User: The target is an SSI family serine proteinase inhibitor from Actinomycetes: MRLSCPDIHRRHPHAGAACDALTWARGDLDALPGEPHTCTREYDPVTATATGTWRGVPINWRKEFPNACTMDSATGPVFRF

The starting design is an 81-residue minibinder: MLVLRVRQTVEEAFRAFLRYLREPLKYRGVRLVNGRYVVEGSPEELERLWVRFERRRGNPAAVEREYVRSFVRQLLRRFGR

Predicted complex (target, then binder):
């Protein structure tokens, strides 16, 4: 999934909210505010990656989550596609 | 521009753990039968071994009790006798 801020690719279904979250986190995907909610404790791990640039800064980020629900809770709209 | 990706990784987790049990640990409860892993052992023992493996990898989210139980249940369903 491609994301630019501002959204020039029009491919990310939540681009506005995703860009707002990245701006709040100052481009640090570990600092995303997310949208905290409860999840089942089923282990079905997902790995999320973000690569490229954000406001001229190179990004090469990778994180494993115990399941997709915990990823959504931690990252909110950024990986909601 | 960022490129965002999400990938399910549970099958890689099974294979990595089974290799760990067989190669460095030489765990007697794991065998290759016609190129397929077969696993025997108590759930409690496999849970302890999984936690040891995941701590070695630095994956703290995967060592919470209910995730560990979920993983071992799935492992035994797929590779158990």

How does it sit on the target?

Reply: The binder's first strand pairs with the target's backbone from Pro45 to Thr53 and with the target's N-terminus, while binder Leu4 and Val6 rest against target Phe79 and Phe81. The binder's helices gather around the target loop containing Arg41 and Tyr43, and binder Arg57 and Asn59 reach target Glu64. All structures and binding effects here are model predictions, not experimental findings.

User: Sort Q8N into one of three bins: stronger binder, weaker binder or no change.

Reply: Stronger binder, by prediction. Near the end of the binder's strand, Gln8 only grazes target Asp44, Pro45 and Val46. Asn8 hydrogen-bonds to Asp44, and binder Thr9 gains a hydrogen bond to target Thr47. The shorter side chain probably places its amide better. This variant becomes the running best.

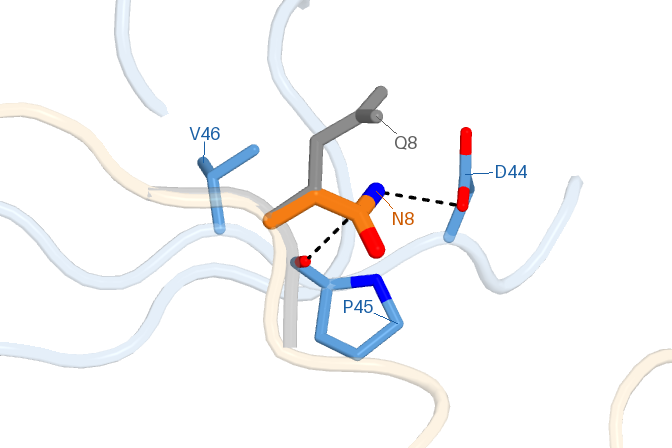
Q8N beside target Asp44, Pro45 and Val46, with the old side chain gray, the new one orange and target residues blue. Only one of the repeated predictions is pictured each time, with dashes for its possible hydrogen bonds; only those that persist from model to model count as bonds in the text.

User: Would A13P strengthen the binder's grip?

Reply: No, the predicted grip is far weaker. Ala13, in the binder's first helix, only brushes target Tyr43 and Pro45, and proline does little more, so the contacts don't explain the drop. Proline lacks a backbone NH and may distort the helix. Ala13 stays.

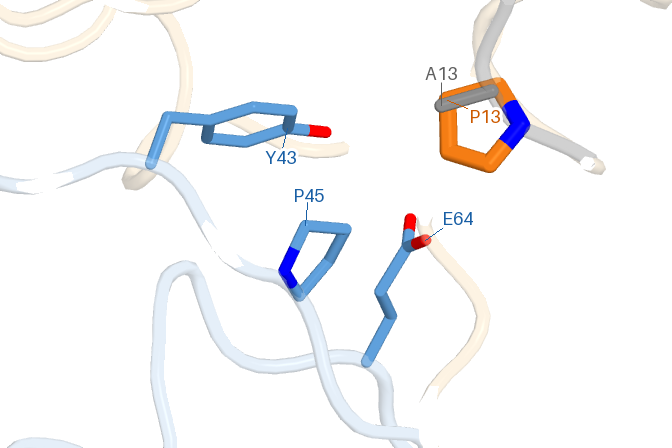
A13P near target Tyr43, Pro45 and Glu64.

User: Does Q74T reduce the binder's hold?

Reply: Yes, the modelled hold is greatly reduced. From the binder's third helix, Gln74 hydrogen-bonds to the backbone of target Tyr43, whereas threonine makes no lasting contact. It is probably too short to reach, and its branched shape is less suited to a helix. Gln74 stays.

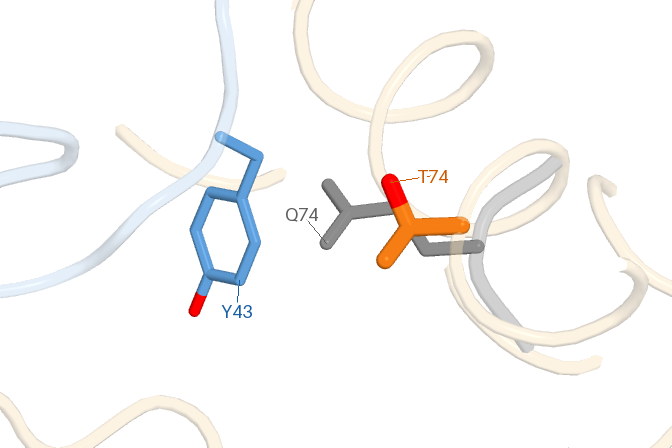
Q74T near target Tyr43.

User: Is the Y67H variant a weaker or stronger partner?

Reply: Weaker, the prediction suggests. Tyr67, also in the binder's third helix, lies against target Arg41, Glu42, Tyr43 and Pro66. Histidine loses the Glu42 contact, so its smaller, more polar ring seems to cover this surface less well. Tyrosine is kept.

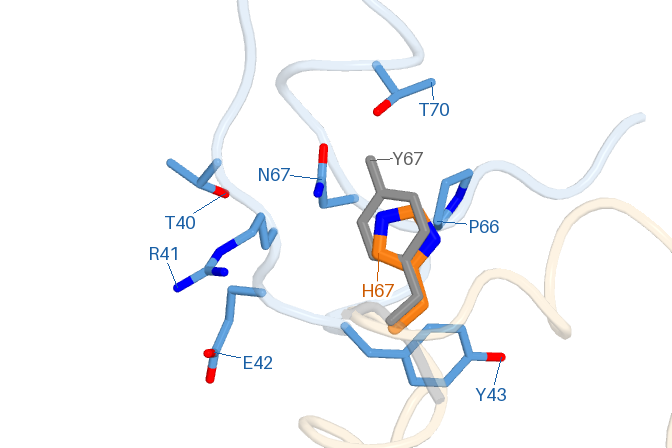
Y67H among target Arg41, Glu42, Tyr43 and Pro66.

User: Which bin does R57K belong in: stronger, weaker or no change?

Reply: No real change is predicted. Arg57, in the binder's second helix, forms a salt bridge with target Glu64, and lysine does too. Either long, positive side chain appears to serve. The running best retains arginine.

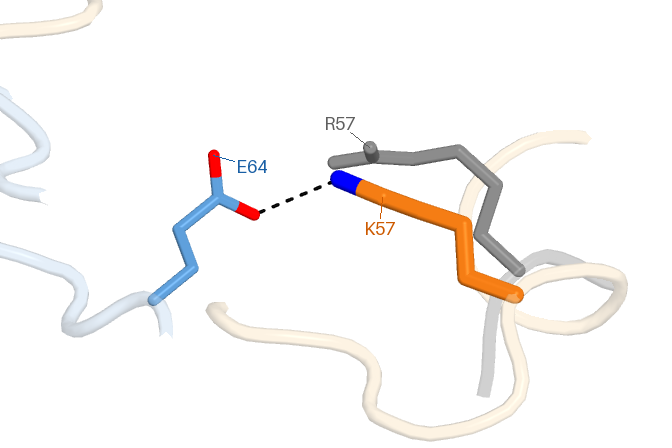
R57K beside target Glu64.

User: Would L4M tighten the grip?

Reply: No, computed binding stays roughly where it was. Leu4, on the binder's strand, nestles against target Leu3, Ala50, Val78, Phe79 and Phe81. Methionine loses Val78 but keeps the others and the backbone bond to target Met1. This hydrophobic patch apparently accepts either shape, and Leu4 remains.

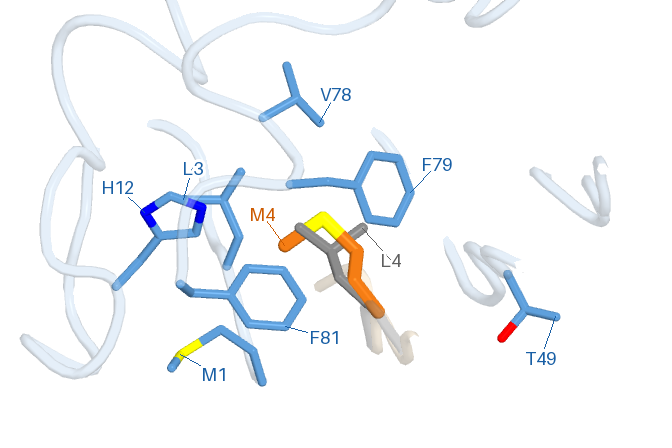
L4M among target Leu3, Val78, Phe79 and Phe81.

User: Do R7L, E66R, Y67F and F71S together loosen the hold?

Reply: Yes, the expected hold is much looser. Binder Leu7 keeps the strand's backbone bond to target Thr47. In the third helix, Ser71 still touches target Tyr43, but Phe67 retains only target Arg41, and Arg66 puts a positive charge against that same arginine. Lost packing and charge repulsion are plausible causes, though no single replacement can be blamed. None is kept.

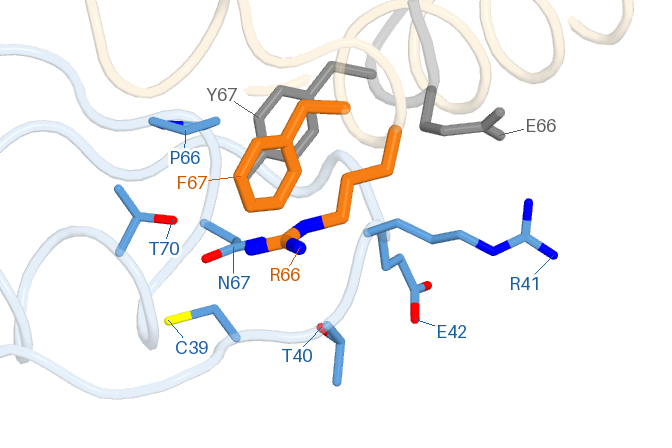
Y67F and E66R near target Arg41, Glu42 and Pro66.

User: Does E66D make a weaker or stronger partner?

Reply: Apparently neither, in the model. Binder Glu66 leans on target Arg41, and aspartate keeps that contact while adding a salt bridge. The contacts don't show why this brings no gain, although exposed salt bridges often contribute little in water. Glu66 stays.

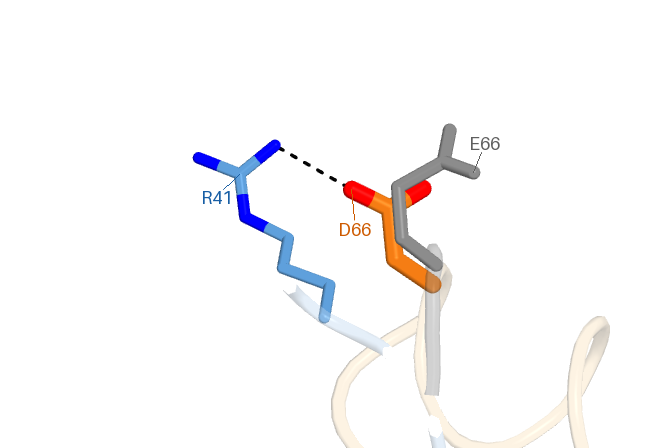
E66D beside target Arg41.

User: Sort Y67Q: stronger binder, weaker binder or no change?

Reply: A weaker binder is predicted. Binder Gln67 still touches target Arg41 and Pro66, and a backbone hydrogen bond to Arg41 appears, but tyrosine's packing against Glu42 and Tyr43 is gone. Binder Thr9 also loses a bond to target Pro45. A slender polar chain seems a poor substitute for the broad ring, so Tyr67 stays.

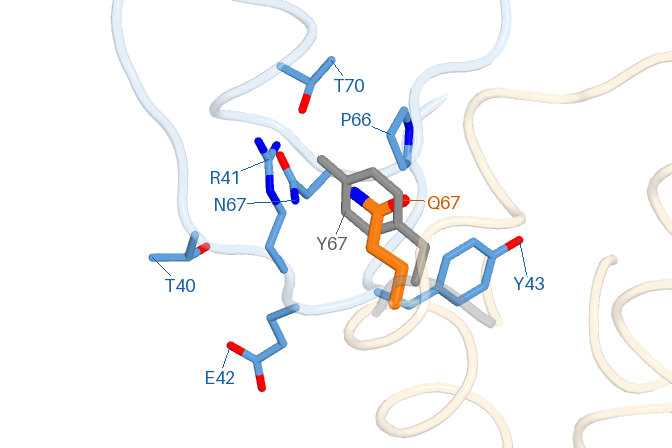
Y67Q among target Arg41, Glu42, Tyr43 and Pro66.

User: Would Y67N improve the grip?

Reply: No, the computed grip weakens sharply. Asparagine only skims target Arg41, Glu42, Tyr43 and Pro66, all of which binder Tyr67 packs against. Histidine and glutamine keep part of that packing and cost less, which suggests that this position needs reach and surface area. The running best is unchanged.

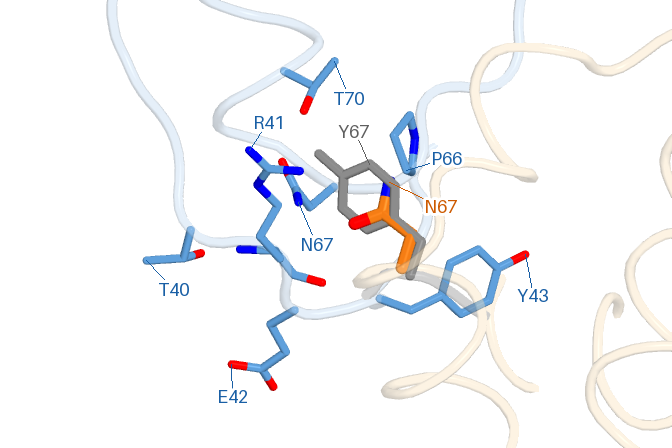
Y67N near target Arg41, Glu42, Tyr43 and Pro66.

User: Is the hold reduced by combining L2S, V3I, Y67L and Q74I?

Reply: Yes, the predicted hold is far poorer, and the binder sits differently. Its strand slips register: position 2 pairs with target Cys5 instead of Leu3, and position 3 with Thr53 instead of Thr51. Binder Leu67 meets target Glu42 and Asp44, while Ile74 lies against Ala68 and Cys69, without glutamine's bond to Tyr43. Losing several anchors together may explain the shift. The whole set is dropped.

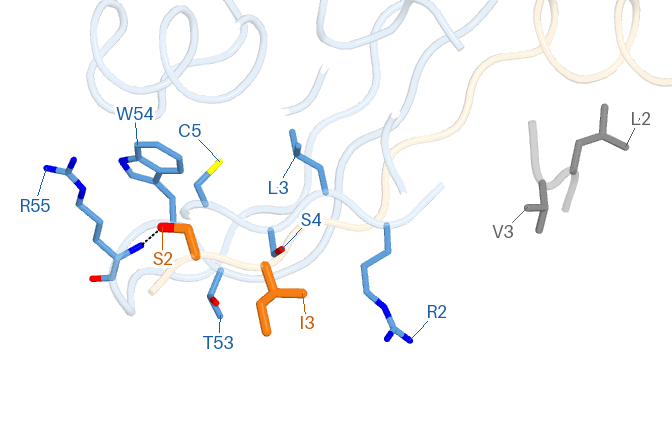
L2S and V3I near target Leu3, Cys5, Thr53 and Trp54, with the old binder laid onto the new pose.

User: Is the M1S variant weaker or stronger?

Reply: Neither, according to the prediction. At the binder's N-terminus, serine keeps methionine's contact with target Arg2 and its backbone bonding to Thr53, while trading His9 for Ser4. The backbone seems to do most of the work here. Met1 stays.

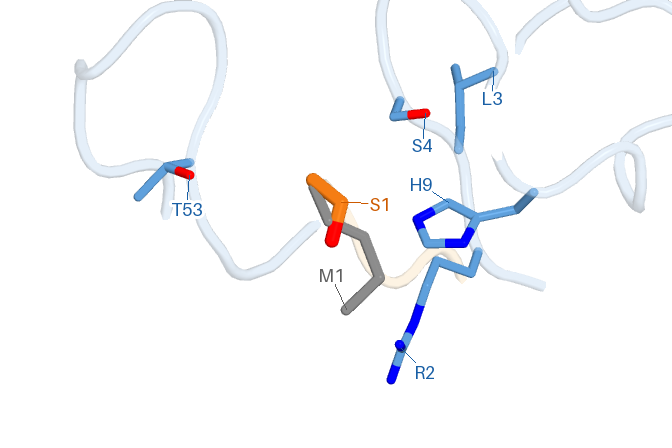
M1S near target Arg2, Ser4, His9 and Thr53.

User: Where does the combination of T9V, V10L, A13V and E54Q fall: stronger, weaker or no change?

Reply: Stronger, as modelled. Just past the binder's strand, Val9 gives up threonine's side-chain hydrogen bonds but keeps the backbone pairing with target Pro45 and packs against Pro45 and Val46. In the first helix, Leu10 keeps Pro45 and extends to target Tyr43, which Val13 now presses against too. In the second, Gln54 hydrogen-bonds to Tyr43, which glutamate hardly met. Enclosing that tyrosine more fully probably helps, though the credit belongs to the group. This is the new running best.

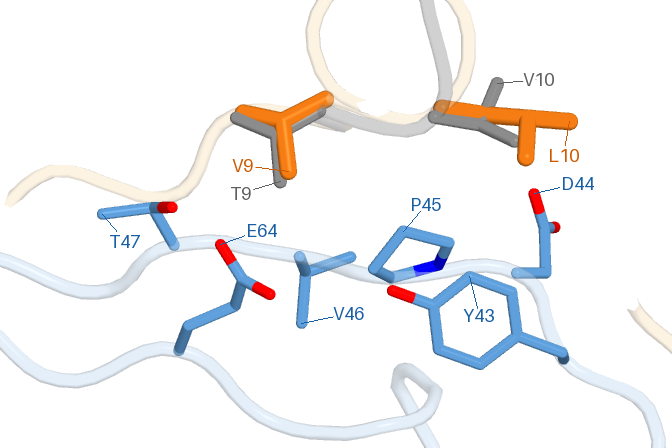
T9V and V10L beside target Tyr43, Pro45, Val46 and Thr47.

User: Would N8Y, V9Y, W50F and Q74L together strengthen the grip?

Reply: No, they weaken the predicted grip. Binder Tyr8 rests on target Asp44 and Val46 but loses asparagine's hydrogen bonds. Tyr9 adds contact with target Thr47 and bonds to Glu64, and Phe50 meets target Tyr43 as tryptophan does. Leu74 cannot form glutamine's bond to the Tyr43 backbone. The lost polar bonds may outweigh the added packing, but the effects can't be separated here. This variant is set aside.

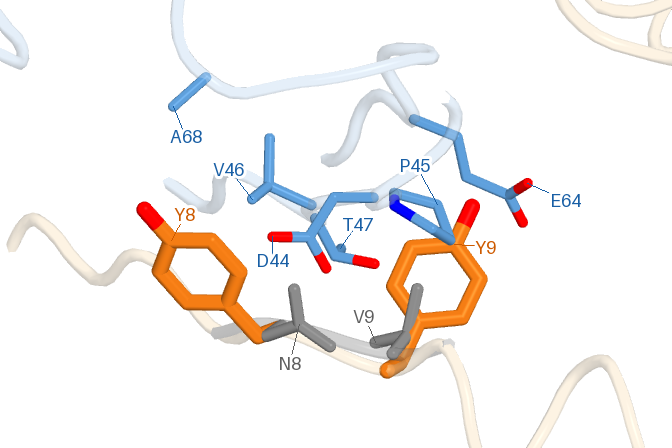
V9Y and N8Y near target Asp44, Val46, Thr47 and Glu64.

User: Does W50F alone reduce the hold?

Reply: No, the computed hold becomes firmer. In the binder's second helix, both rings pack against target Tyr43, so the contacts offer no clear reason; the smaller ring may simply fit better. This suggests that the previous variant's loss comes from its other replacements. W50F joins the running best.

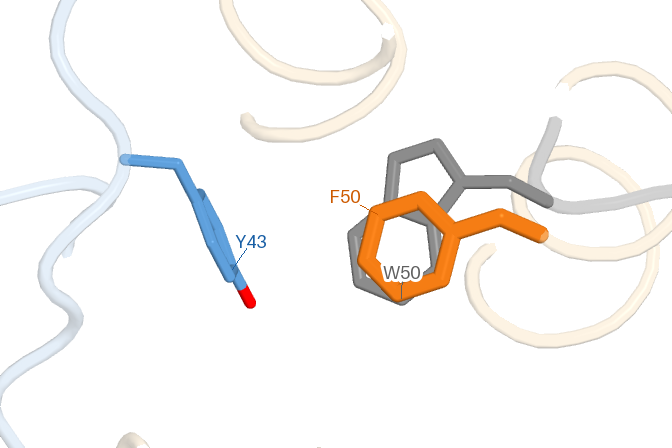
W50F beside target Tyr43.

User: Does A61E give a weaker or stronger partner?

Reply: Neither, it appears from the model. Ala61, in a binder loop, now only grazes target Pro66. Glutamate packs against it, but proline offers no partner for the charge, and the extra contact seems to matter little. Ala61 stays.

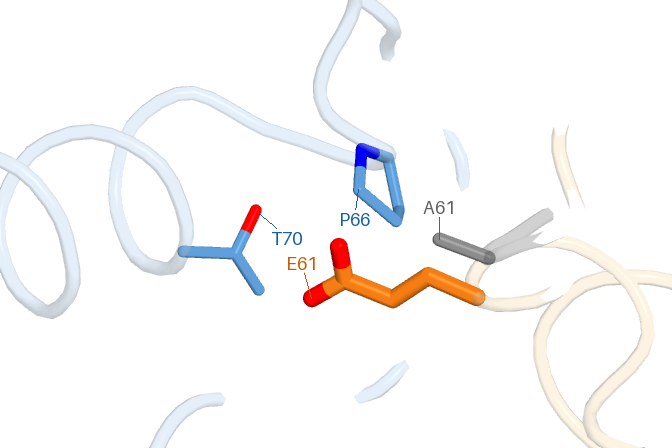
A61E near target Pro66 and Thr70.

User: Sort the combination of R5H, N8H, N59Y and F71H: stronger, weaker or no change?

Reply: A much weaker binder, by prediction. Binder His5 preserves the backbone pairing with target Thr49, but His8 swaps the Asp44 hydrogen bond for contact with Val46. Tyr59 loses asparagine's bond to target Glu64, and His71 loses phenylalanine's contact with target Tyr43. Binder Leu10 and Val13 also come away from Tyr43. The packing around that tyrosine seems to unravel, though no one replacement is singled out. None is carried forward.

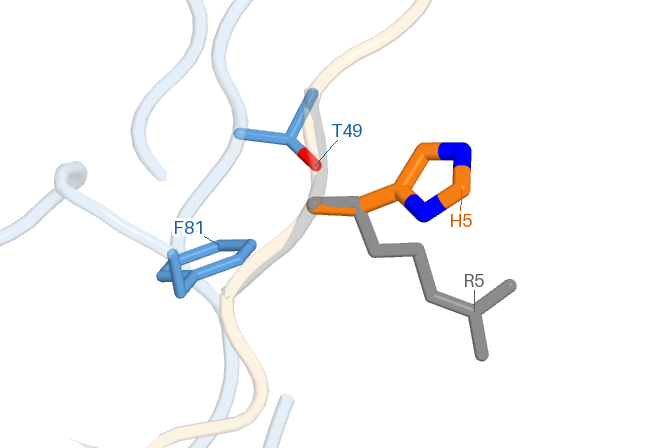
R5H near target Thr49 and Phe81.

User: Would V3T strengthen the grip?

Reply: No, expected binding is about the same. Binder Val3 pairs with target Thr51 through its backbone, and so does threonine. Both are branched residues that suit a strand, which likely explains the tolerance. Val3 stays.

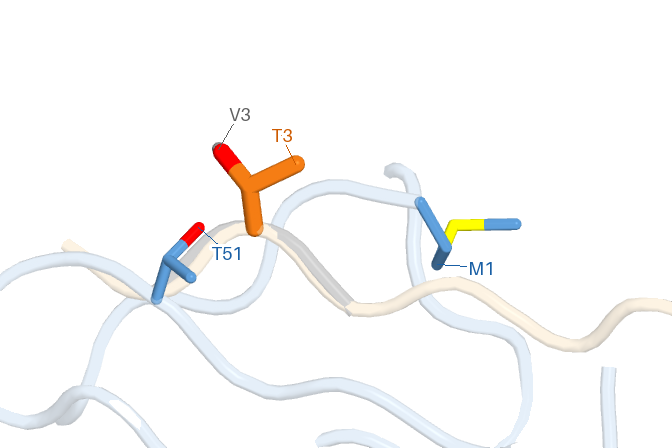
V3T near target Met1 and Thr51.

User: Which design is best overall?

Reply: The one carrying Q8N, T9V, V10L, A13V, W50F and E54Q. It is predicted to bind far better than the starting design, with a confidently modelled interface.

Its sequence is: MLVLRVRNVLEEVFRAFLRYLREPLKYRGVRLVNGRYVVEGSPEELERLFVRFQRRRGNPAAVEREYVRSFVRQLLRRFGR

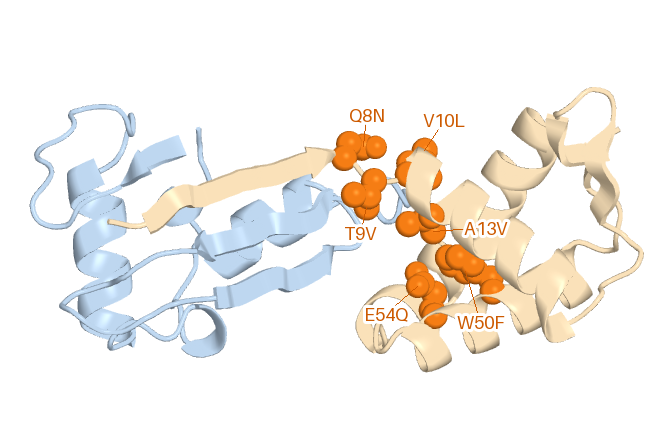
The whole final complex, with the target pale blue, the binder pale orange and side chains that differ from the start as orange spheres.

User: What does this target want from a binder?

Reply: The predictions favor a paired strand combined with close packing around target Tyr43. On the binder's strand, Leu2, Leu4 and Val6 supply hydrophobic contacts, with methionine tolerated at position 4. Positions 1 and 3 seem to act mainly through their backbones, and position 8 favors asparagine's short amide, which bonds to target Asp44.

Around target Tyr43 and Pro45, binder Val9, Leu10 and Val13 are favored as a group with the hydrogen-bonding Gln54. Phenylalanine is preferred to tryptophan at binder position 50, and Phe71 adds another ring against Tyr43. Binder position 67 favors tyrosine's broad ring, and position 74 a glutamine that can reach the Tyr43 backbone.

At the edges, the modelled charges are complementary: binder Arg57, or lysine, meets target Glu64, while binder Glu64 pairs with target Arg41 and binder Arg73 with target Glu42. An extra salt bridge at binder position 66 or extra packing at 61 brings no predicted gain.

The predictions argue against proline at binder position 13, smaller polar side chains at 67 and threonine at 74. Combinations that strip hydrogen bonds or aromatic packing from around target Tyr43 and Asp44 are also disfavored, even when they add contacts elsewhere.